# Nanobody mutations at the PH domain of BMX

Target, the PH domain of mouse cytoplasmic tyrosine-protein kinase BMX: KSILEELLLKKSQQKKKMSPNNYKERLFVLTKTSLSYYEYDKMKRGSRKGSIEIKKIRCVEKVNLEEQTPVERQYPFQIVYKDGLLYVYASNEESRCQWLKALQKEIR

Starting nanobody (VHH): QLQLVESGGGLVQAGGSLRLSCTASGSAIIMGWFRQGPGKEREFVALIFVFLGNTNYADSVKGRFTISRDNAKNTLYLQMNSLKSEDTAVYYCAAIGSRPSDGIVWGKGTRVTVSS

The site lay mostly on the target's β-strands, where L7, L9, Y23, L27 and Y40 offered nonpolar surface among the charged E6, K24, E25 and D41. Target loops added K42, M43, P70, V71, Q74 and S91. The nanobody met this surface with its three complementarity-determining regions (CDRs) and adjoining framework. Numbering is sequential along each chain and follows no antibody scheme.

All structures and binding outcomes here were predicted by computer, and none was measured. Each mutant was made from, and compared with, the best design so far, called the template.

## P100M

Replacing the binder's CDR3 proline with methionine was strongly disfavored by the calculation. P100 had rested against target L7, L27 and Y40, whereas the mutant could not be placed on the target with confidence. Methionine is also nonpolar, so the ring's compact shape or its restraint of the backbone may have been what mattered. Proline was kept.

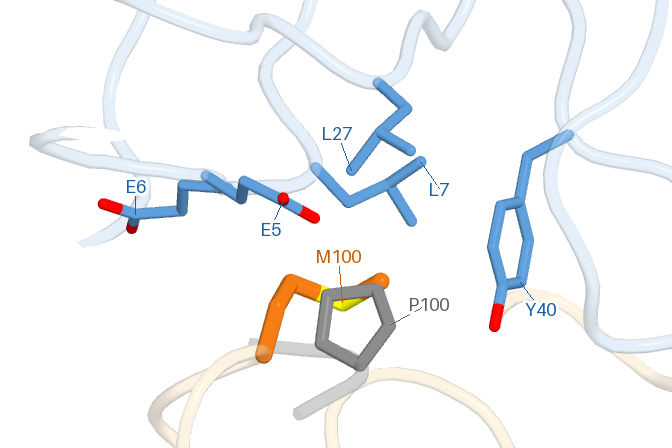
P100M beside target E5, E6, L7, L27 and Y40, with the old side chain gray, the new one orange and target residues blue. Dashes in these pictures mark polar contacts in a single prediction; some don't hold up in repeat predictions, and the text doesn't count them.

## I30A

The CDR1 mutant I30A was predicted to bind better and became the template. I30 had lain against target L7, Y40 and M43, while alanine only grazed M43. Elsewhere, binder L47 gained contact with target M43 and binder F49 with target Y40, although binder F51 left target V71. Removing bulk may have let the neighboring side chains settle closer.

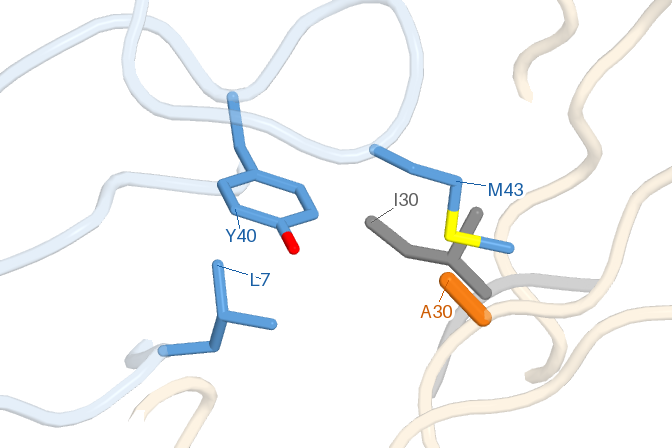
I30A with target L7, Y40 and M43.

## S98I

Predicted affinity was far lower with S98I in CDR3, and the template stood. Serine had packed against and hydrogen-bonded to target E6, while its backbone paired with that of target L7. Isoleucine lost both bonds and merely brushed target E6, S91 and N92; binder R99 also stopped packing against E6. A branched, nonpolar side chain probably suited neither the acidic neighbor nor the close approach of the backbones.

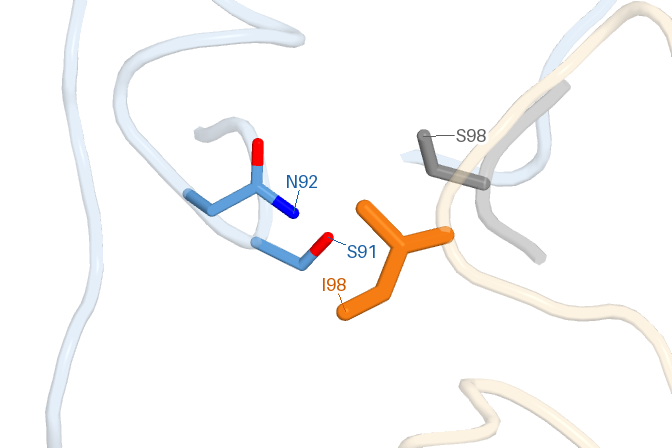
S98I near target S91 and N92, with the old binder laid onto the new pose.

## F51Y

In CDR2, F51Y was predicted to be harmless but no improvement, and was not carried forward. Both rings lay against target E72 and R73, suggesting that the added hydroxyl found little to do.

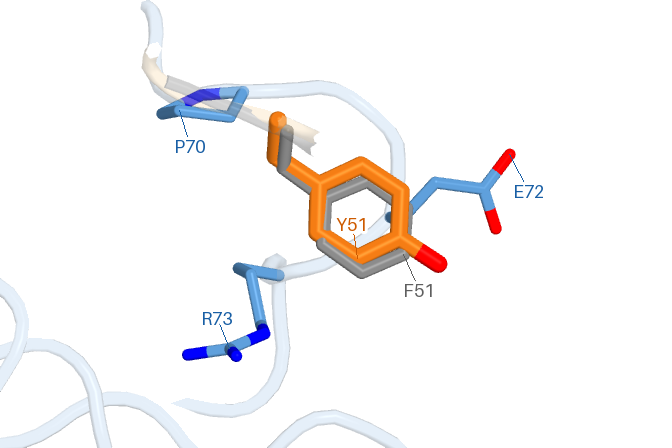
F51Y with target P70, E72 and R73.

## N56Y and I96R

Combining N56Y, just after CDR2, with I96R in CDR3 was predicted to be harmful. N56 had only skirted target Y40, D41 and K42; in the mutant's altered pose, tyrosine hydrogen-bonded to target E6 and leaned on L7. I96 had packed against target L7, Y40 and M43, whereas arginine bonded to the M43 backbone and came near target R45. Lost nonpolar contact and repulsion between positive charges were plausible costs, but neither mutation was tested alone. Both were dropped.

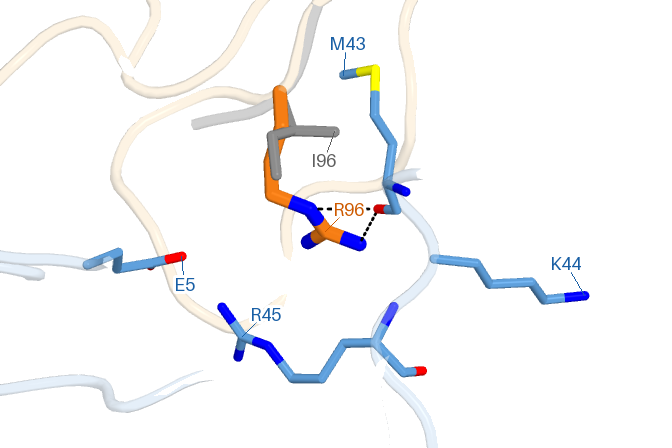
I96R near target E5, M43, K44 and R45, with the old binder superimposed on the new pose.

## I29F

The calculation favored I29F in CDR1, and it joined I30A in the template. Isoleucine had reached only target L7, but phenylalanine spread across L7, L8 and E25. Binder N54 also came to rest against E25. The broad ring probably covered more of the strand surface, where even a glutamate offers methylene groups for packing.

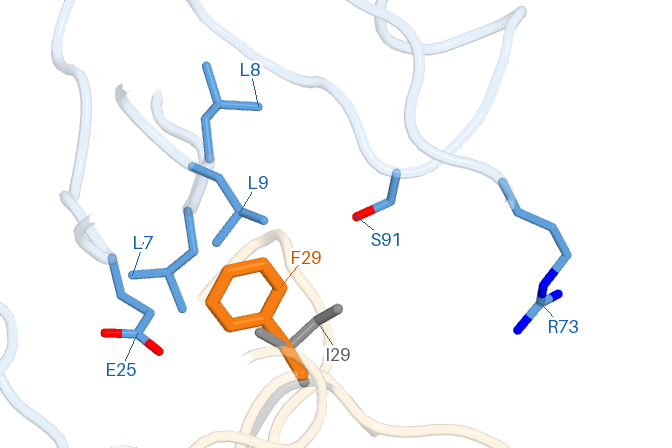
I29F with target L7, L8, L9, E25, R73 and S91.

## F51L

Predicted affinity was essentially unchanged by F51L, so phenylalanine stayed. In this template F51 contacted target V71; leucine kept that contact and added target L9. Binder L52, however, parted from target K24, and binder N54 no longer packed against target E25, perhaps cancelling the gain.

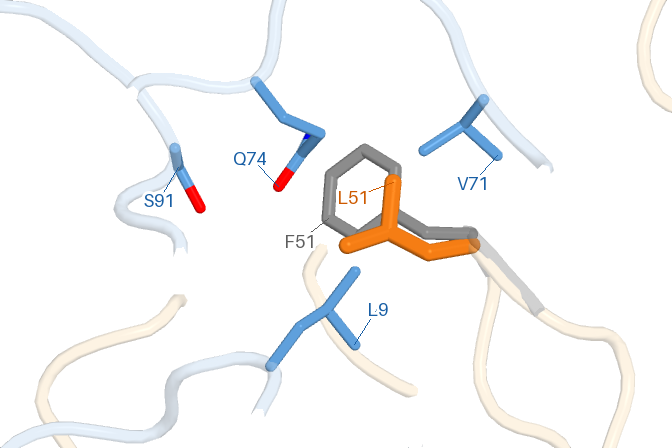
F51L with target L9, V71, Q74 and S91.

## G32A and F51I

Together, G32A at the end of CDR1 and F51I in CDR2 were predicted to be advantageous, and both entered the template. Alanine's methyl group met target M43, which glycine had scarcely reached. Isoleucine exchanged the contact with target V71 for L9, P70 and Q74. Binder F29 also gained target L9 and binder I104 gained M43, while binder P100 lost target Y40. A closer nonpolar fit was the likely benefit, though it could not be assigned to either mutation.

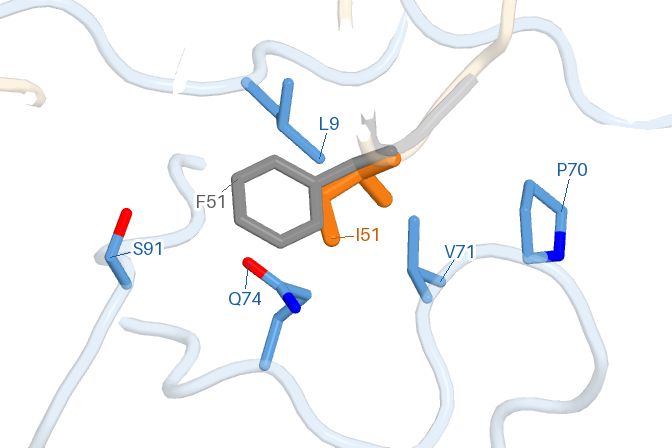
F51I with target L9, P70, V71, Q74 and S91.

## G53Y and N56T

The pair G53Y and N56T, in and beside CDR2, was predicted to be tolerated without gain and was not adopted. G53 had been at the fringe of target E25, and tyrosine found no lasting partner. Threonine replaced the hydrogen bond from N56 to the backbone of target K42 with a hydrogen bond and packing at target D41. One polar contact may simply have stood in for another.

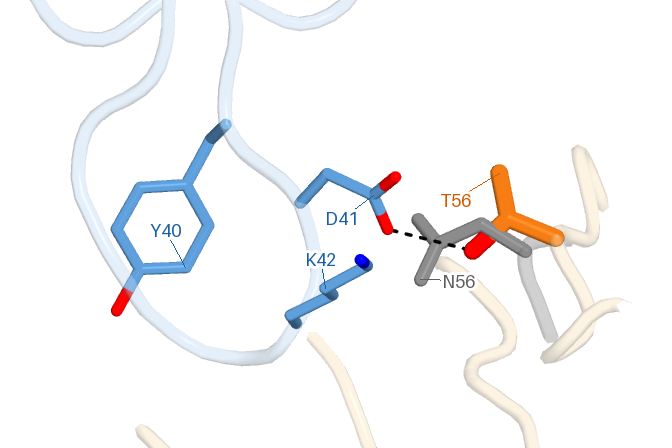
N56T with target Y40, D41 and K42.

## L52E and I104M

The mutant carrying L52E in CDR2 and I104M in CDR3 was predicted to bind worse and was set aside. L52 had spanned target L9, Y23, K24, E25 and P70; glutamate retained only Y23 and E25. Methionine, like I104, contacted target M43. Binder F29 and N54 lost some packing, and gains elsewhere, including a salt bridge from binder R99 to target E6, did not compensate. Trading a well-packed leucine for an acid beside E25 seemed the likelier cause, although no mutant isolated it.

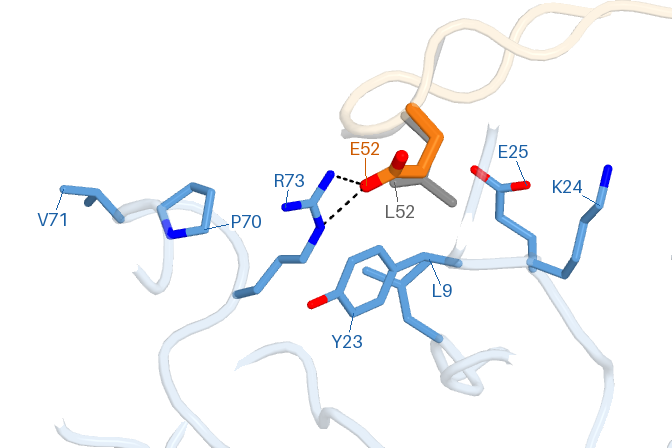
L52E with target L9, Y23, K24, E25, P70, V71 and R73.

## G53A

The calculation was indifferent to G53A in CDR2, and glycine remained. Both residues made only glancing contact with target E25, so the extra methyl apparently had nothing to fill.

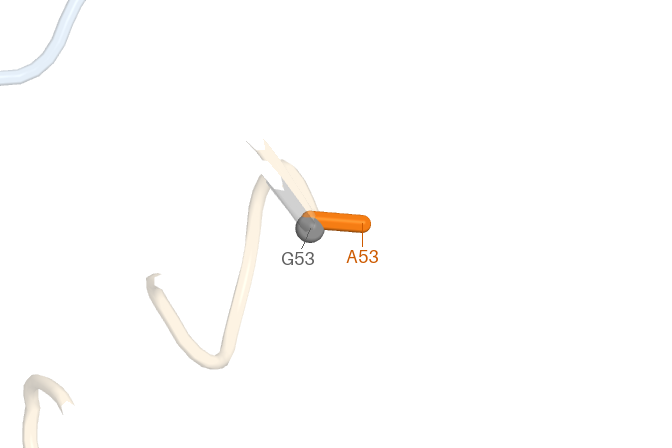
G53A, with no target residue close enough to be drawn.

## F49H

At the start of CDR2, F49H was predicted to be severely damaging and was rejected. Phenylalanine had bridged target E25 and Y40, but histidine held only E25. Binder N56 lost its hydrogen bond to target K42, and binder N54 and I104 lost their packing, although binder L47 gained K42. The smaller, more polar ring probably could not replace the aromatic contact with Y40, which may also have steadied the surrounding interface.

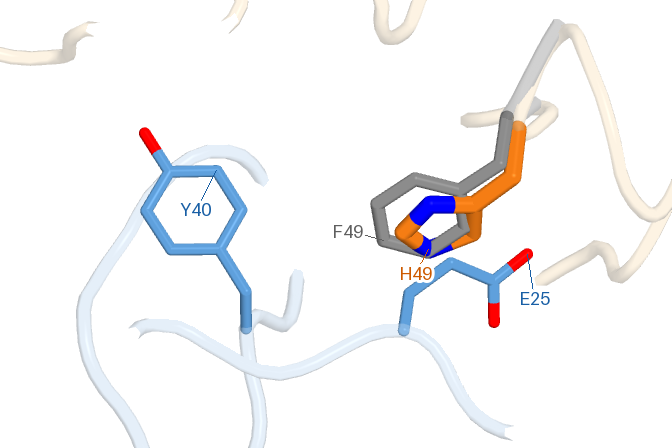
F49H with target E25 and Y40.

## F29K

The CDR1 mutant F29K was predicted to bind far worse, leaving the template unchanged. F29 had covered target L7, L8, L9 and E25, whereas lysine only skimmed L7 and S91. CDR2 contacts shifted too, with binder I51 losing target L9 and binder L52 losing P70. Lysine formed no salt bridge with E25, suggesting that this position called for nonpolar coverage despite the nearby acid.

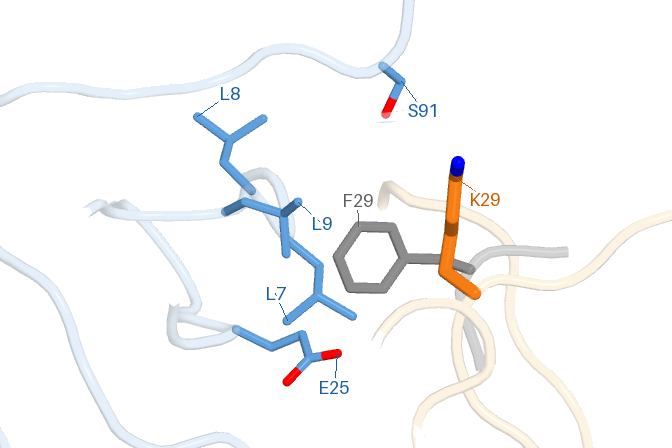
F29K with target L7, L8, L9, E25 and S91.

## S98R

S98R in CDR3 left predicted affinity about the same, and serine was retained. Arginine preserved the backbone hydrogen bond with target L7 and the packing against target E6, and replaced serine's hydrogen bond to E6 with a salt bridge. Binder R99 lost its packing there, as it had with S98I. Size alone was therefore unlikely to explain the isoleucine result; the lost polar bonds were a better candidate.

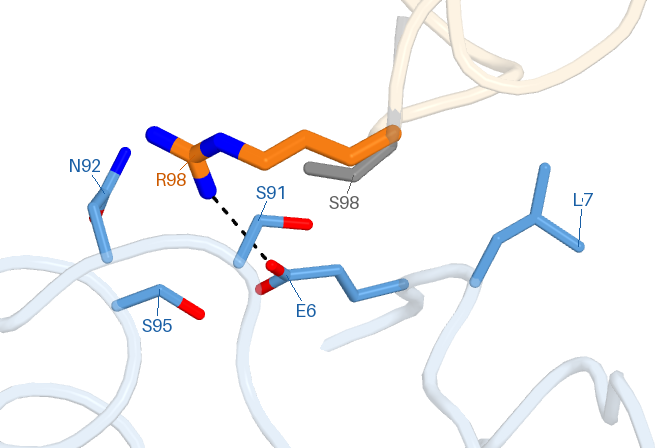
S98R with target E6, L7, S91, N92 and S95.

## A94G

At the base of CDR3, A94G was predicted to be neutral and was not kept. Alanine had hardly reached target M43, and glycine made no persistent contact, so there was presumably little to lose. A new hydrogen bond from binder R99 to target Q98 and contact between binder P100 and target Y40 brought no evident benefit.

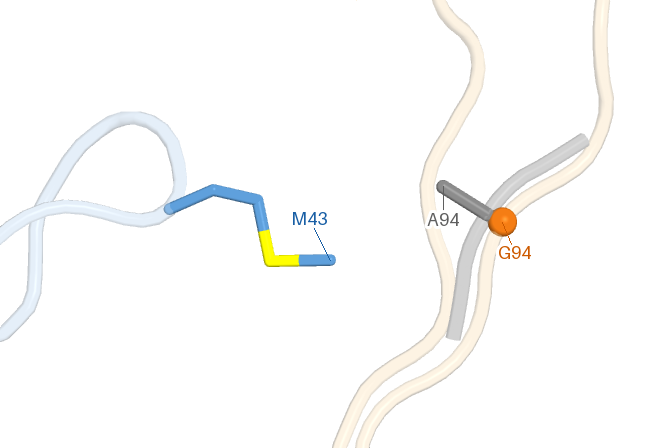
A94G with target M43.

## L52W

Enlarging the CDR2 leucine to tryptophan was disfavored by the calculation, and leucine stayed. Tryptophan kept target L9 and E25, gave up Y23, K24 and P70, and reached L7, L8, S91 and E72, hydrogen-bonding to the E72 backbone. Meanwhile binder F29 lost target L8, L9 and E25. The indole appeared to compete for surface that F29 had already covered well.

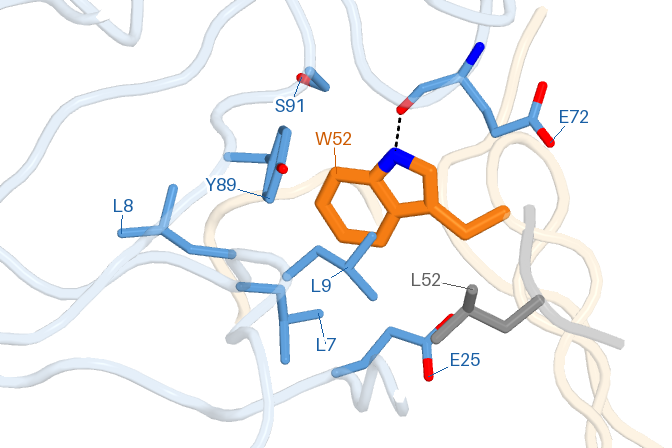
L52W with target L7, L8, L9, E25, E72, Y89 and S91.

## The resulting design

The best design carried I29F, I30A, G32A and F51I. It was predicted to bind far better than the starting nanobody, and its interface was modelled with confidence.

Final nanobody: QLQLVESGGGLVQAGGSLRLSCTASGSAFAMAWFRQGPGKEREFVALIFVILGNTNYADSVKGRFTISRDNAKNTLYLQMNSLKSEDTAVYYCAAIGSRPSDGIVWGKGTRVTVSS

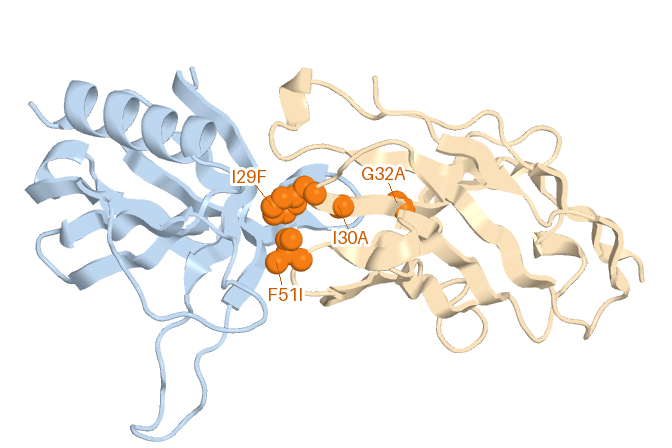
The whole final complex, with the target pale blue, the binder pale orange and the side chains that differ from the start as orange spheres.

## What the target wants from a binder

The predictions favored fitted nonpolar side chains across the target's strands: binder F29 over L7, L8, L9 and E25, binder F49 against E25 and Y40, binder L52 by L9 and Y23, and binder P100 on L7 and L27. Around target M43 they favored a nonpolar cluster of binder A32, F34, L47, I96 and I104, with a small residue at position 30. Binder position 51 accepted aromatic and aliphatic residues, with isoleucine favored in combination with A32.

At binder position 98, the predictions favored a polar residue, serine or arginine, that engaged target E6 while preserving the backbone bond to target L7. Binder positions 53 and 94 tolerated the changes tried, and position 56 accepted threonine alongside G53Y.

The changes to avoid, by these predictions, were lysine at binder position 29, histidine at 49, tryptophan at 52, isoleucine at 98 and methionine at 100. Charges at 52 and 96 were also suspect, though tested only in pairs. Added bulk was favored where it covered available surface, and disfavored where it appeared to displace a well-placed neighbor.